# Designing a minibinder against a phage gp6-like head-tail connector protein

A tryptophan sits in the C-terminal tail of this target, a phage gp6-like head-tail connector protein from Enterobacterales. The binding site covers that tail, the helix end before it and nearby loops. The structures and binding effects described here are all computed, and none is measured.

Target sequence: MIPSLEELRAQCRIDVDEGADDVLLTIYAEAARDKAEKYLNLPLFDESVPEDADKGMVINASVKLAIMLAVGHWYENREQAREGQLSEIPMGFYSLLDDYRWGPGT

Starting binder, 78 residues: GIRIKFSVYVPSEDGEPKYEEFLITLEKGEPFILEYGNKTAIIKILEPEKDEVLLKIYRYVNGEPAGVMKKKFPIIHN

Co-folded model of the target and the binder:
């Protein structure tokens, strides 16, 4: 899965061989990926868009960075979630995705 | 040729989707290249029908691949 668990650990400043939070990181990455797909109006694929897919995009550096920003943000704020809207996704997430967005007219 | 309206998503400051429309004429067997800002669409006919045409669209952002789509478009008849 892109980003990899090693990359997600690095984003969150977790040691490369420390797997204690891997389930949490995977949950955040899947949530960020789903949010990116919804915002883009475009399914995301790790290596290639399947020939039978009606639409799709291979995750590029901008999309990958957007996912990593969201995961890092949620991980850093995981203990403050009960303090209201501290879990809001960073604005950089949307800025990185804007050029790749497929709107209703496309 | 086959005439269609091709719409391009344009980000807006208020977050509402906006788009620009292009009236283009497609020829069977020939890719159509549409350039708009930092984006390029290569548009090919897959299957023409009476009132619709199935297109394959390859999109590029800053010259890099940025998605593919198959979609039916209404044909504009004059």
């Amino acid at each position: 899965m892109i980003p990899s668990l090693e990359e997600l650990r690095a984003q969150c400043r977790i040691d490369v061989d420390e797997g204690a939070d891997d389930v949490l990181l995977t949950i955040y990455a899947e949530a960020a990926r789903d949010k990116a797909e919804k915002y883009l109006n475009l399914p995301l694929f790790d290596e290639s868009v399947p020939e039978d897919a009606d639409k799709g995009m291979v995750i590029n550096a901008s999309v990958k960075l957007a996912i990593m920003l969201a995961v890092g943000h949620w991980y850093e704020n995981r203990e403050q979630a009960r303090e209201g809207q501290l879990s809001e996704i960073p604005m950089g997430f949307y800025s990185l995705l804007d050029d790749y967005r497929w709107g209703p007219g496309t | 040729g086959i005439r269609i309206k091709f719409s391009v998503y344009v980000p807006s400051e208020d977050g509402e989707p906006k788009y620009e429309e292009f009236l283009i004429t497609l020829e069977k067997g020939e890719p159509f290249i549409l350039e708009y800002g930092n984006k390029t669409a290569i548009i090919k006919i897959l299957e023409p029908e009476k009132d619709e045409v199935l297109l394959k669209i390859y999109r590029y952002v800053n010259g890099e691949p940025a998605g593919v789509m198959k979609k039916k478009f209404p044909i504009i008849h004059n």

Initially, binder R59 and M69 pack against the tryptophan, target W102. Binder N38, K39, V61 and A66 meet the helix end at target D99 and Y100, while binder V68 and K70 form backbone hydrogen bonds with target G56 and D54. Each candidate makes replacements in the running best binder and is compared with it.

## V8->I, R59->E and V61->F

This candidate is disfavored by the calculation. E59 still touches target W102 but lacks arginine's hydrogen bonds to the backbone of target Y100 and R101. A carboxylate cannot donate such bonds, which may explain the loss. F61 keeps valine's partners, and I8 has no steady contact.

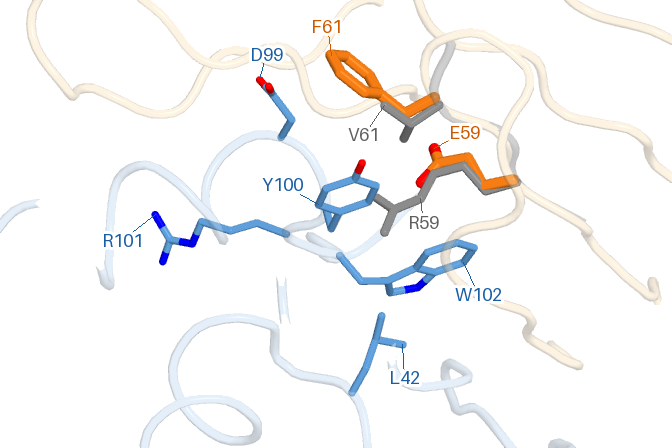
R59->E and V61->F near target D99, Y100 and W102, with old side chains gray, new ones orange and target residues blue. Dashes in these pictures mark polar contacts in a single prediction; a bond that most other predictions lack is treated as absent in the text.

## A66->P and M69->F

Predicted affinity decreases. P66 gives up alanine's contact with target Y100. F69 keeps target W102 but trades K55 and T106 for L42. New polar contacts from binder K56 and E64 apparently do not compensate.

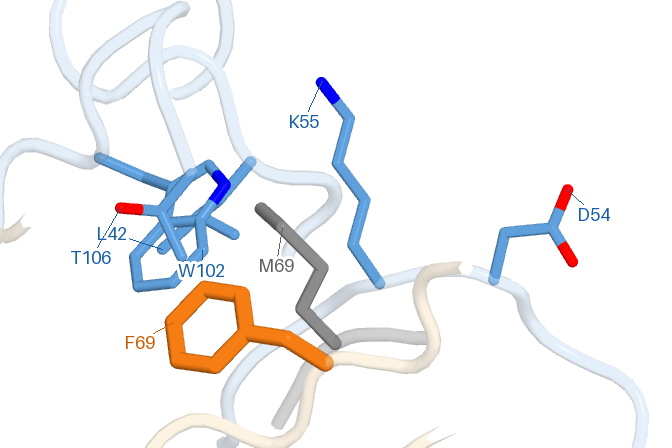
M69->F beside target L42, K55 and W102.

## R59->V, A66->V and G67->S

The candidate underperforms badly in silico, and no reliable binding arrangement emerges. Valine cannot make the side-chain hydrogen bonds of binder R59, but any of these replacements could be responsible.

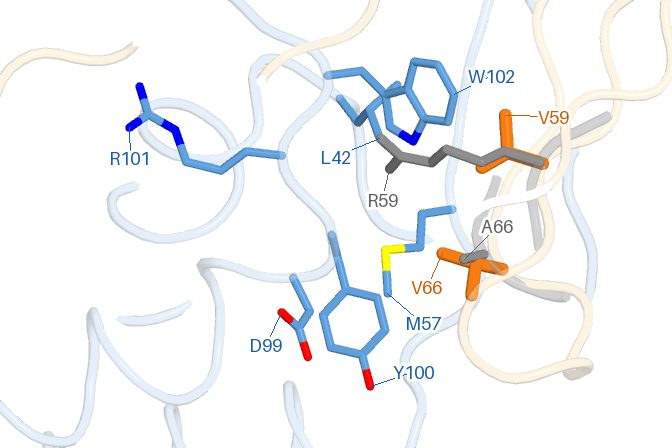
R59->V and A66->V near target Y100, R101 and W102.

## Y9->G, V61->A and K70->L

The calculation disfavors this combination. Glycine removes binder Y9's hydrogen bond and most of its packing with target R101, and binder R59 also loses its bond to that residue. A61 and L70 keep their predecessors' partners, so the missing tyrosine is a plausible cause.

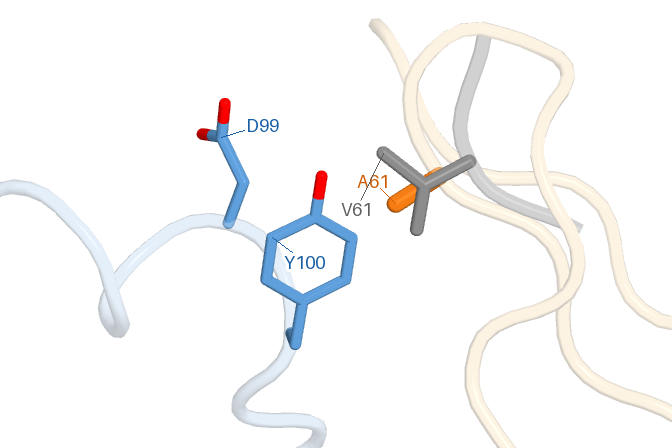
V61->A beside target D99 and Y100.

## Y9->Q, V61->H and K70->L

These replacements lower predicted affinity. Q9 only grazes target R101, where tyrosine packed and hydrogen-bonded. H61 gains a hydrogen bond to target D99, but binder N38 loses its own. L70 keeps the bond to target D54, as expected for a backbone interaction.

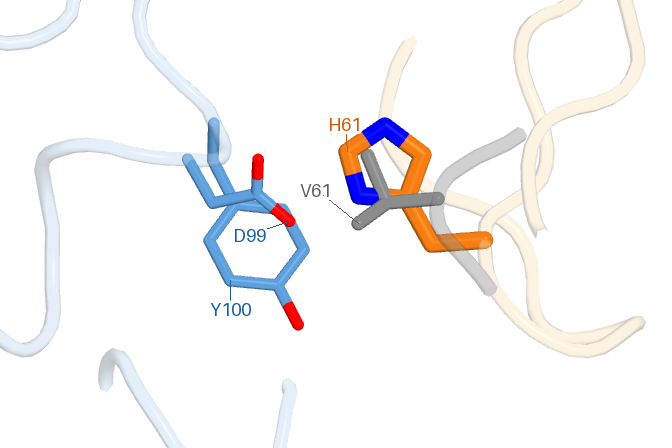
V61->H beside target D99 and Y100.

## N38->L, V61->A and M69->F

This set is strongly disfavored by the calculation, which finds no dependable placement for the binder. Leucine cannot reproduce the hydrogen bond from binder N38 to target D99, though its effect is inseparable from the others.

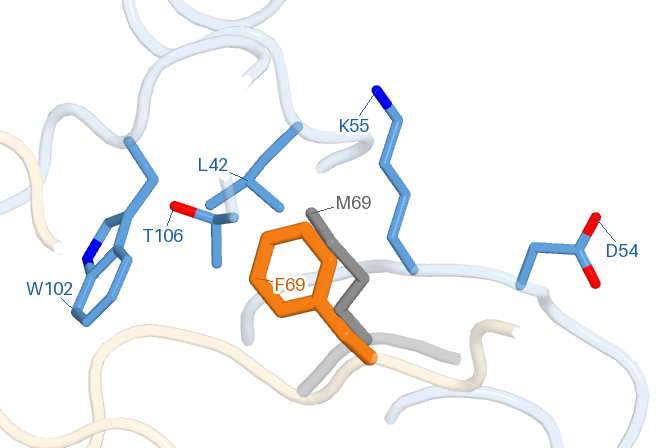
M69->F near target K55, W102 and T106.

## N38->A, K39->L and A66->L

Predicted affinity decreases sharply, and the modelled complex is too uncertain to interpret. Binder N38 and K39 both hydrogen-bonded to target D99. Nonpolar side chains may suit that acidic neighborhood poorly, and leucine at 66 may add crowding.

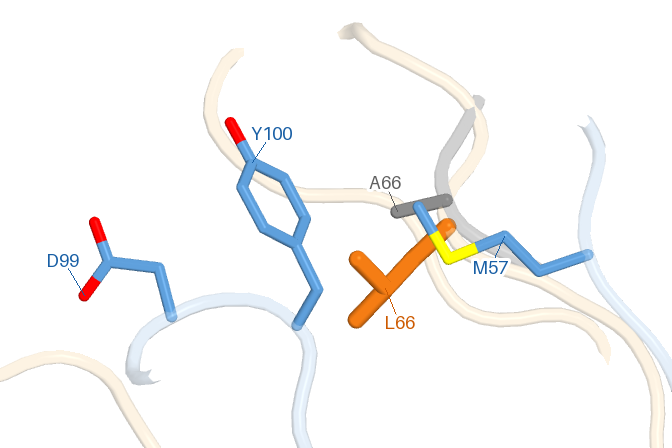
A66->L near target M57, D99 and Y100.

## V8->L and R59->K

The pair outperforms the starting design in silico and becomes the running best. K59 keeps the hydrogen bond to target R101's backbone and the packing on W102, while binder A66 gains a backbone hydrogen bond to W102. L8 has no steady contact. Lysine, slimmer than arginine but still a cationic donor, may fit better beside the ring, although it is not tested alone.

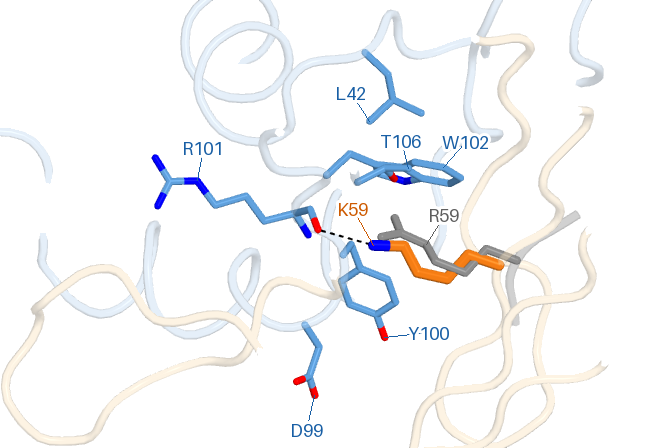
R59->K beside target Y100, R101 and W102.

## F6->I and M69->L

Predicted affinity is essentially unchanged, so the running best stands. Like methionine, L69 packs on target K55 and W102, suggesting that another aliphatic side chain can serve here. I6 largely loses phenylalanine's contact with target T106.

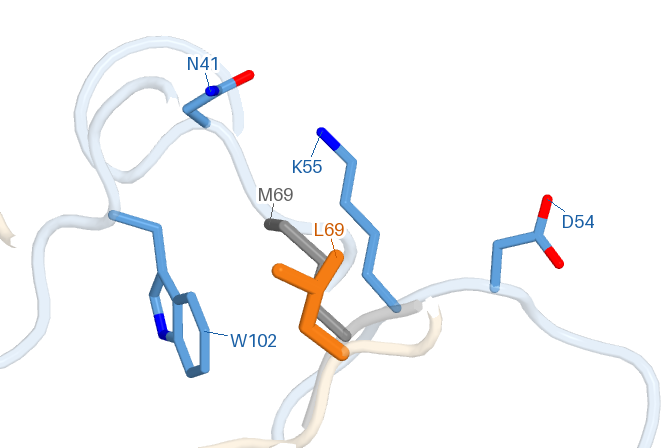
M69->L beside target K55 and W102.

## A66->F and V68->Q

The calculation strongly disfavors this candidate. F66 spreads over target M57, Y100 and W102 but lacks alanine's backbone hydrogen bond to W102, and binder K39 loses a salt bridge to target D99. Q68 keeps valine's contacts. The ring may disturb the fit, but the contacts do not clearly explain so large a drop.

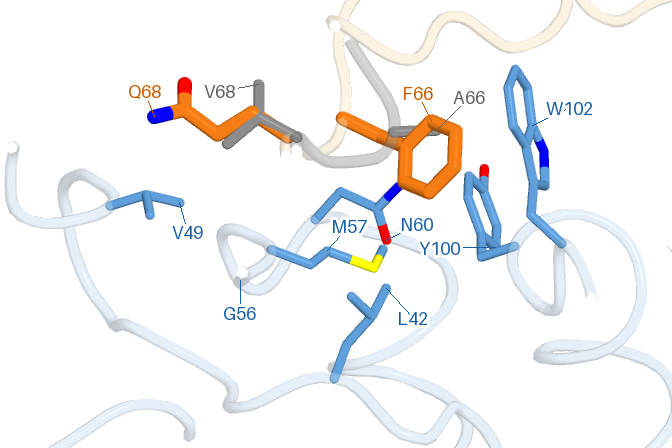
A66->F and V68->Q near target V49, M57, Y100 and W102.

## E20->P, L54->Y and M69->I

Predicted affinity increases, and all these replacements pass into the running best. The binder shifts: I69 keeps target K55 but leaves W102 for L42 and P104. Binder F6 now packs on target P104, binder L8 reaches W102, and binder Y9 gains a backbone hydrogen bond with target G103.

This closer hold on the tail probably outweighs lost contacts with target D98, D99 and R101. Binder P20 has no steady contact and binder Y54 only brushes target D54, so I69 is the likeliest contributor, though it is not isolated.

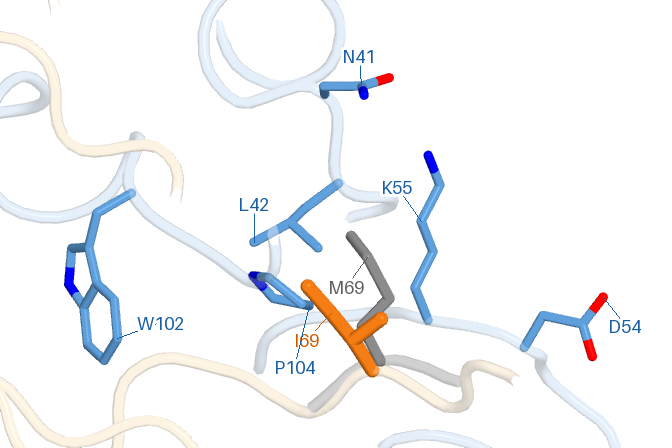
M69->I beside target L42, K55, W102 and P104.

## E35->K and E64->K

The calculation shows no clear preference, and neither replacement is kept. Neither position touches the target steadily before or after, consistent with the charge reversals mattering little.

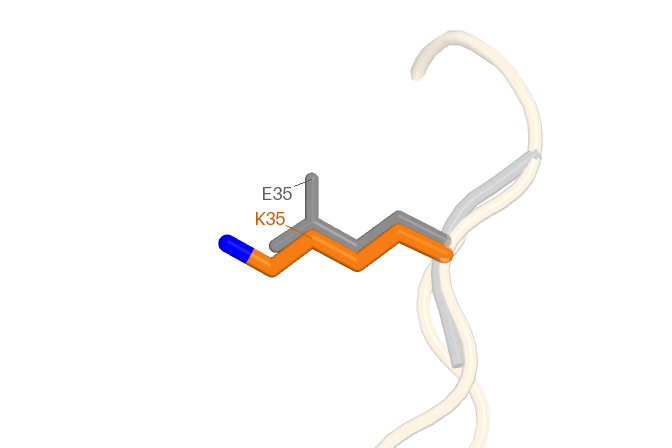
E35->K, with no target residue close enough to draw.

## E16->K, E30->K and E64->K

This candidate performs about as well as the running best in silico and is not adopted. Again, neither the glutamates nor the lysines make steady contact, and added positive charge brings no predicted benefit.

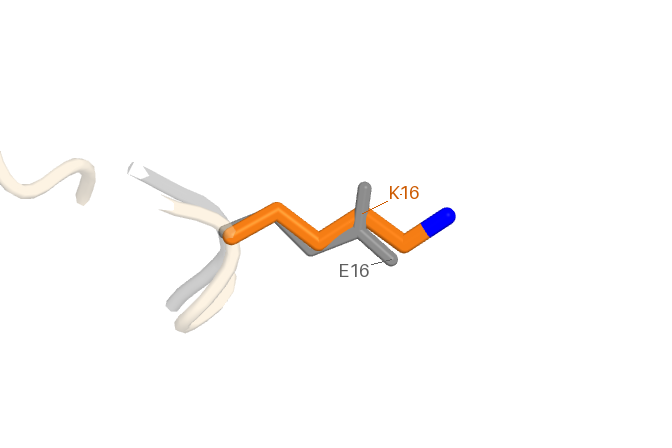
E16->K, with no target residue within drawing range.

## S7->N, G15->Y and I69->Q

The candidate underperforms in silico. N7 lacks serine's backbone hydrogen bond with target G105. Q69 leaves target L42 and P104 for W102, and Y15 makes no steady contact. The binder shifts and loses the tail contacts of its F6, L8 and Y9. Polar glutamine may suit the hydrophobic patch less well than isoleucine.

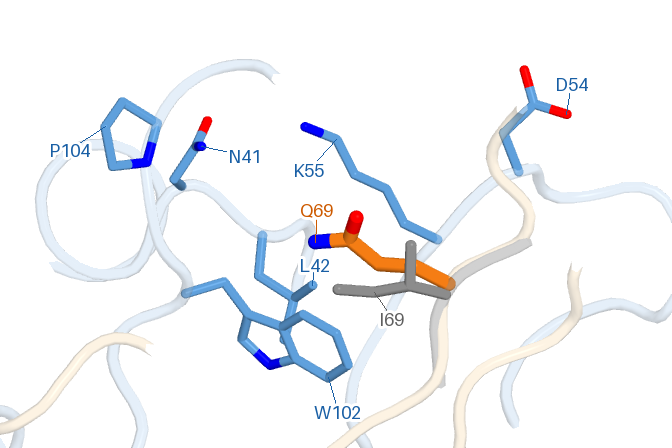
I69->Q beside target L42, K55, W102 and P104.

## A41->Y, K59->M and K71->S

Predicted affinity falls. M59 packs on target Y100 and W102 but cannot donate lysine's hydrogen bonds to their backbone. S71 gives up packing on target P104 and a hydrogen bond to G105, while Y41 touches W102 as alanine did. The binder shifts, plausibly because both lysine anchors are gone.

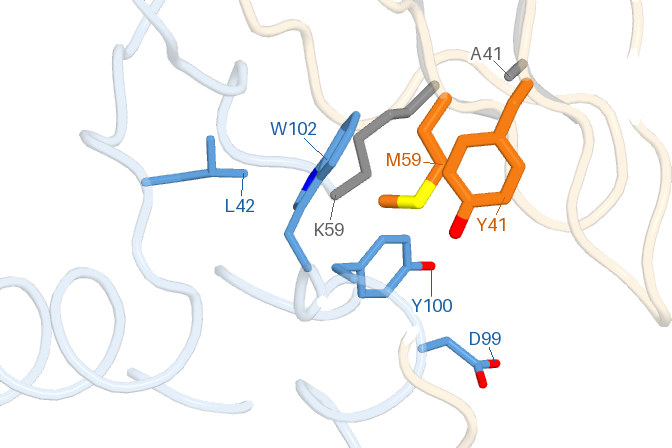
K59->M and A41->Y near target Y100 and W102.

## K56->A and A66->Y

This pair is disfavored by the calculation. Where alanine touched only target Y100, Y66 adds packing on M57 and W102 and hydrogen bonds with V58, Y100 and W102. However, binder K59 loses its bond to target Y100, and binder K71 leaves target P104. The ring may gain contacts at their expense. Binder A56 also drops a faint contact with target E51.

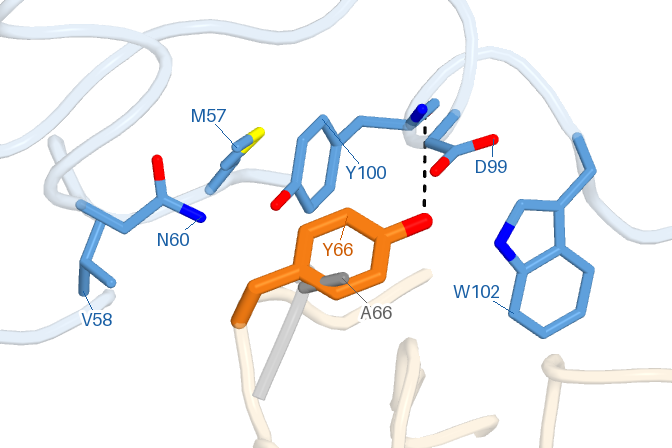
A66->Y beside target M57, V58, Y100 and W102.

## The final design

The overall best carries V8->L, E20->P, L54->Y, R59->K and M69->I. It far outperforms the starting design in silico, with a confidently predicted interface.

Final sequence: GIRIKFSLYVPSEDGEPKYPEFLITLEKGEPFILEYGNKTAIIKILEPEKDEVYLKIYKYVNGEPAGVIKKKFPIIHN

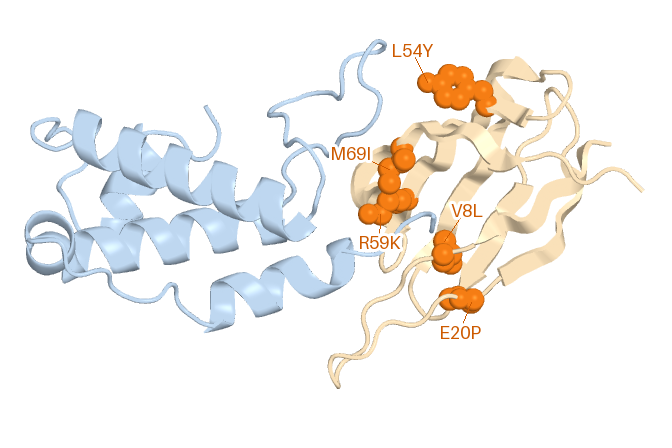
The final complex, with the target pale blue, the binder pale orange and side chains that differ from the start as orange spheres.

## What this target wants from a binder

The predictions favor enclosing the target's tail. Binder L8, V10, P11, K39, A41, K59 and V61 surround target W102 with nonpolar surface, while binder F6, I57, I69 and K71 pack on target P104. Backbone hydrogen bonds join binder S7 and Y9 to target G105 and G103, and binder V68 and K70 to target G56 and D54.

At binder position 59, the favored side chain is a long, cationic hydrogen-bond donor, with lysine in the best design. Position 69 appears to suit an aliphatic residue such as isoleucine. The predictions also support keeping tyrosine at 9, valine at 61, lysine at 71 and polar residues at 38 and 39.

They argue against acidic or nonpolar residues at 59, phenylalanine or glutamine at 69, and anything larger than alanine at 66, while charge reversals away from the interface offer no computed gain. Because every candidate combines replacements, these preferences at single positions remain inferences.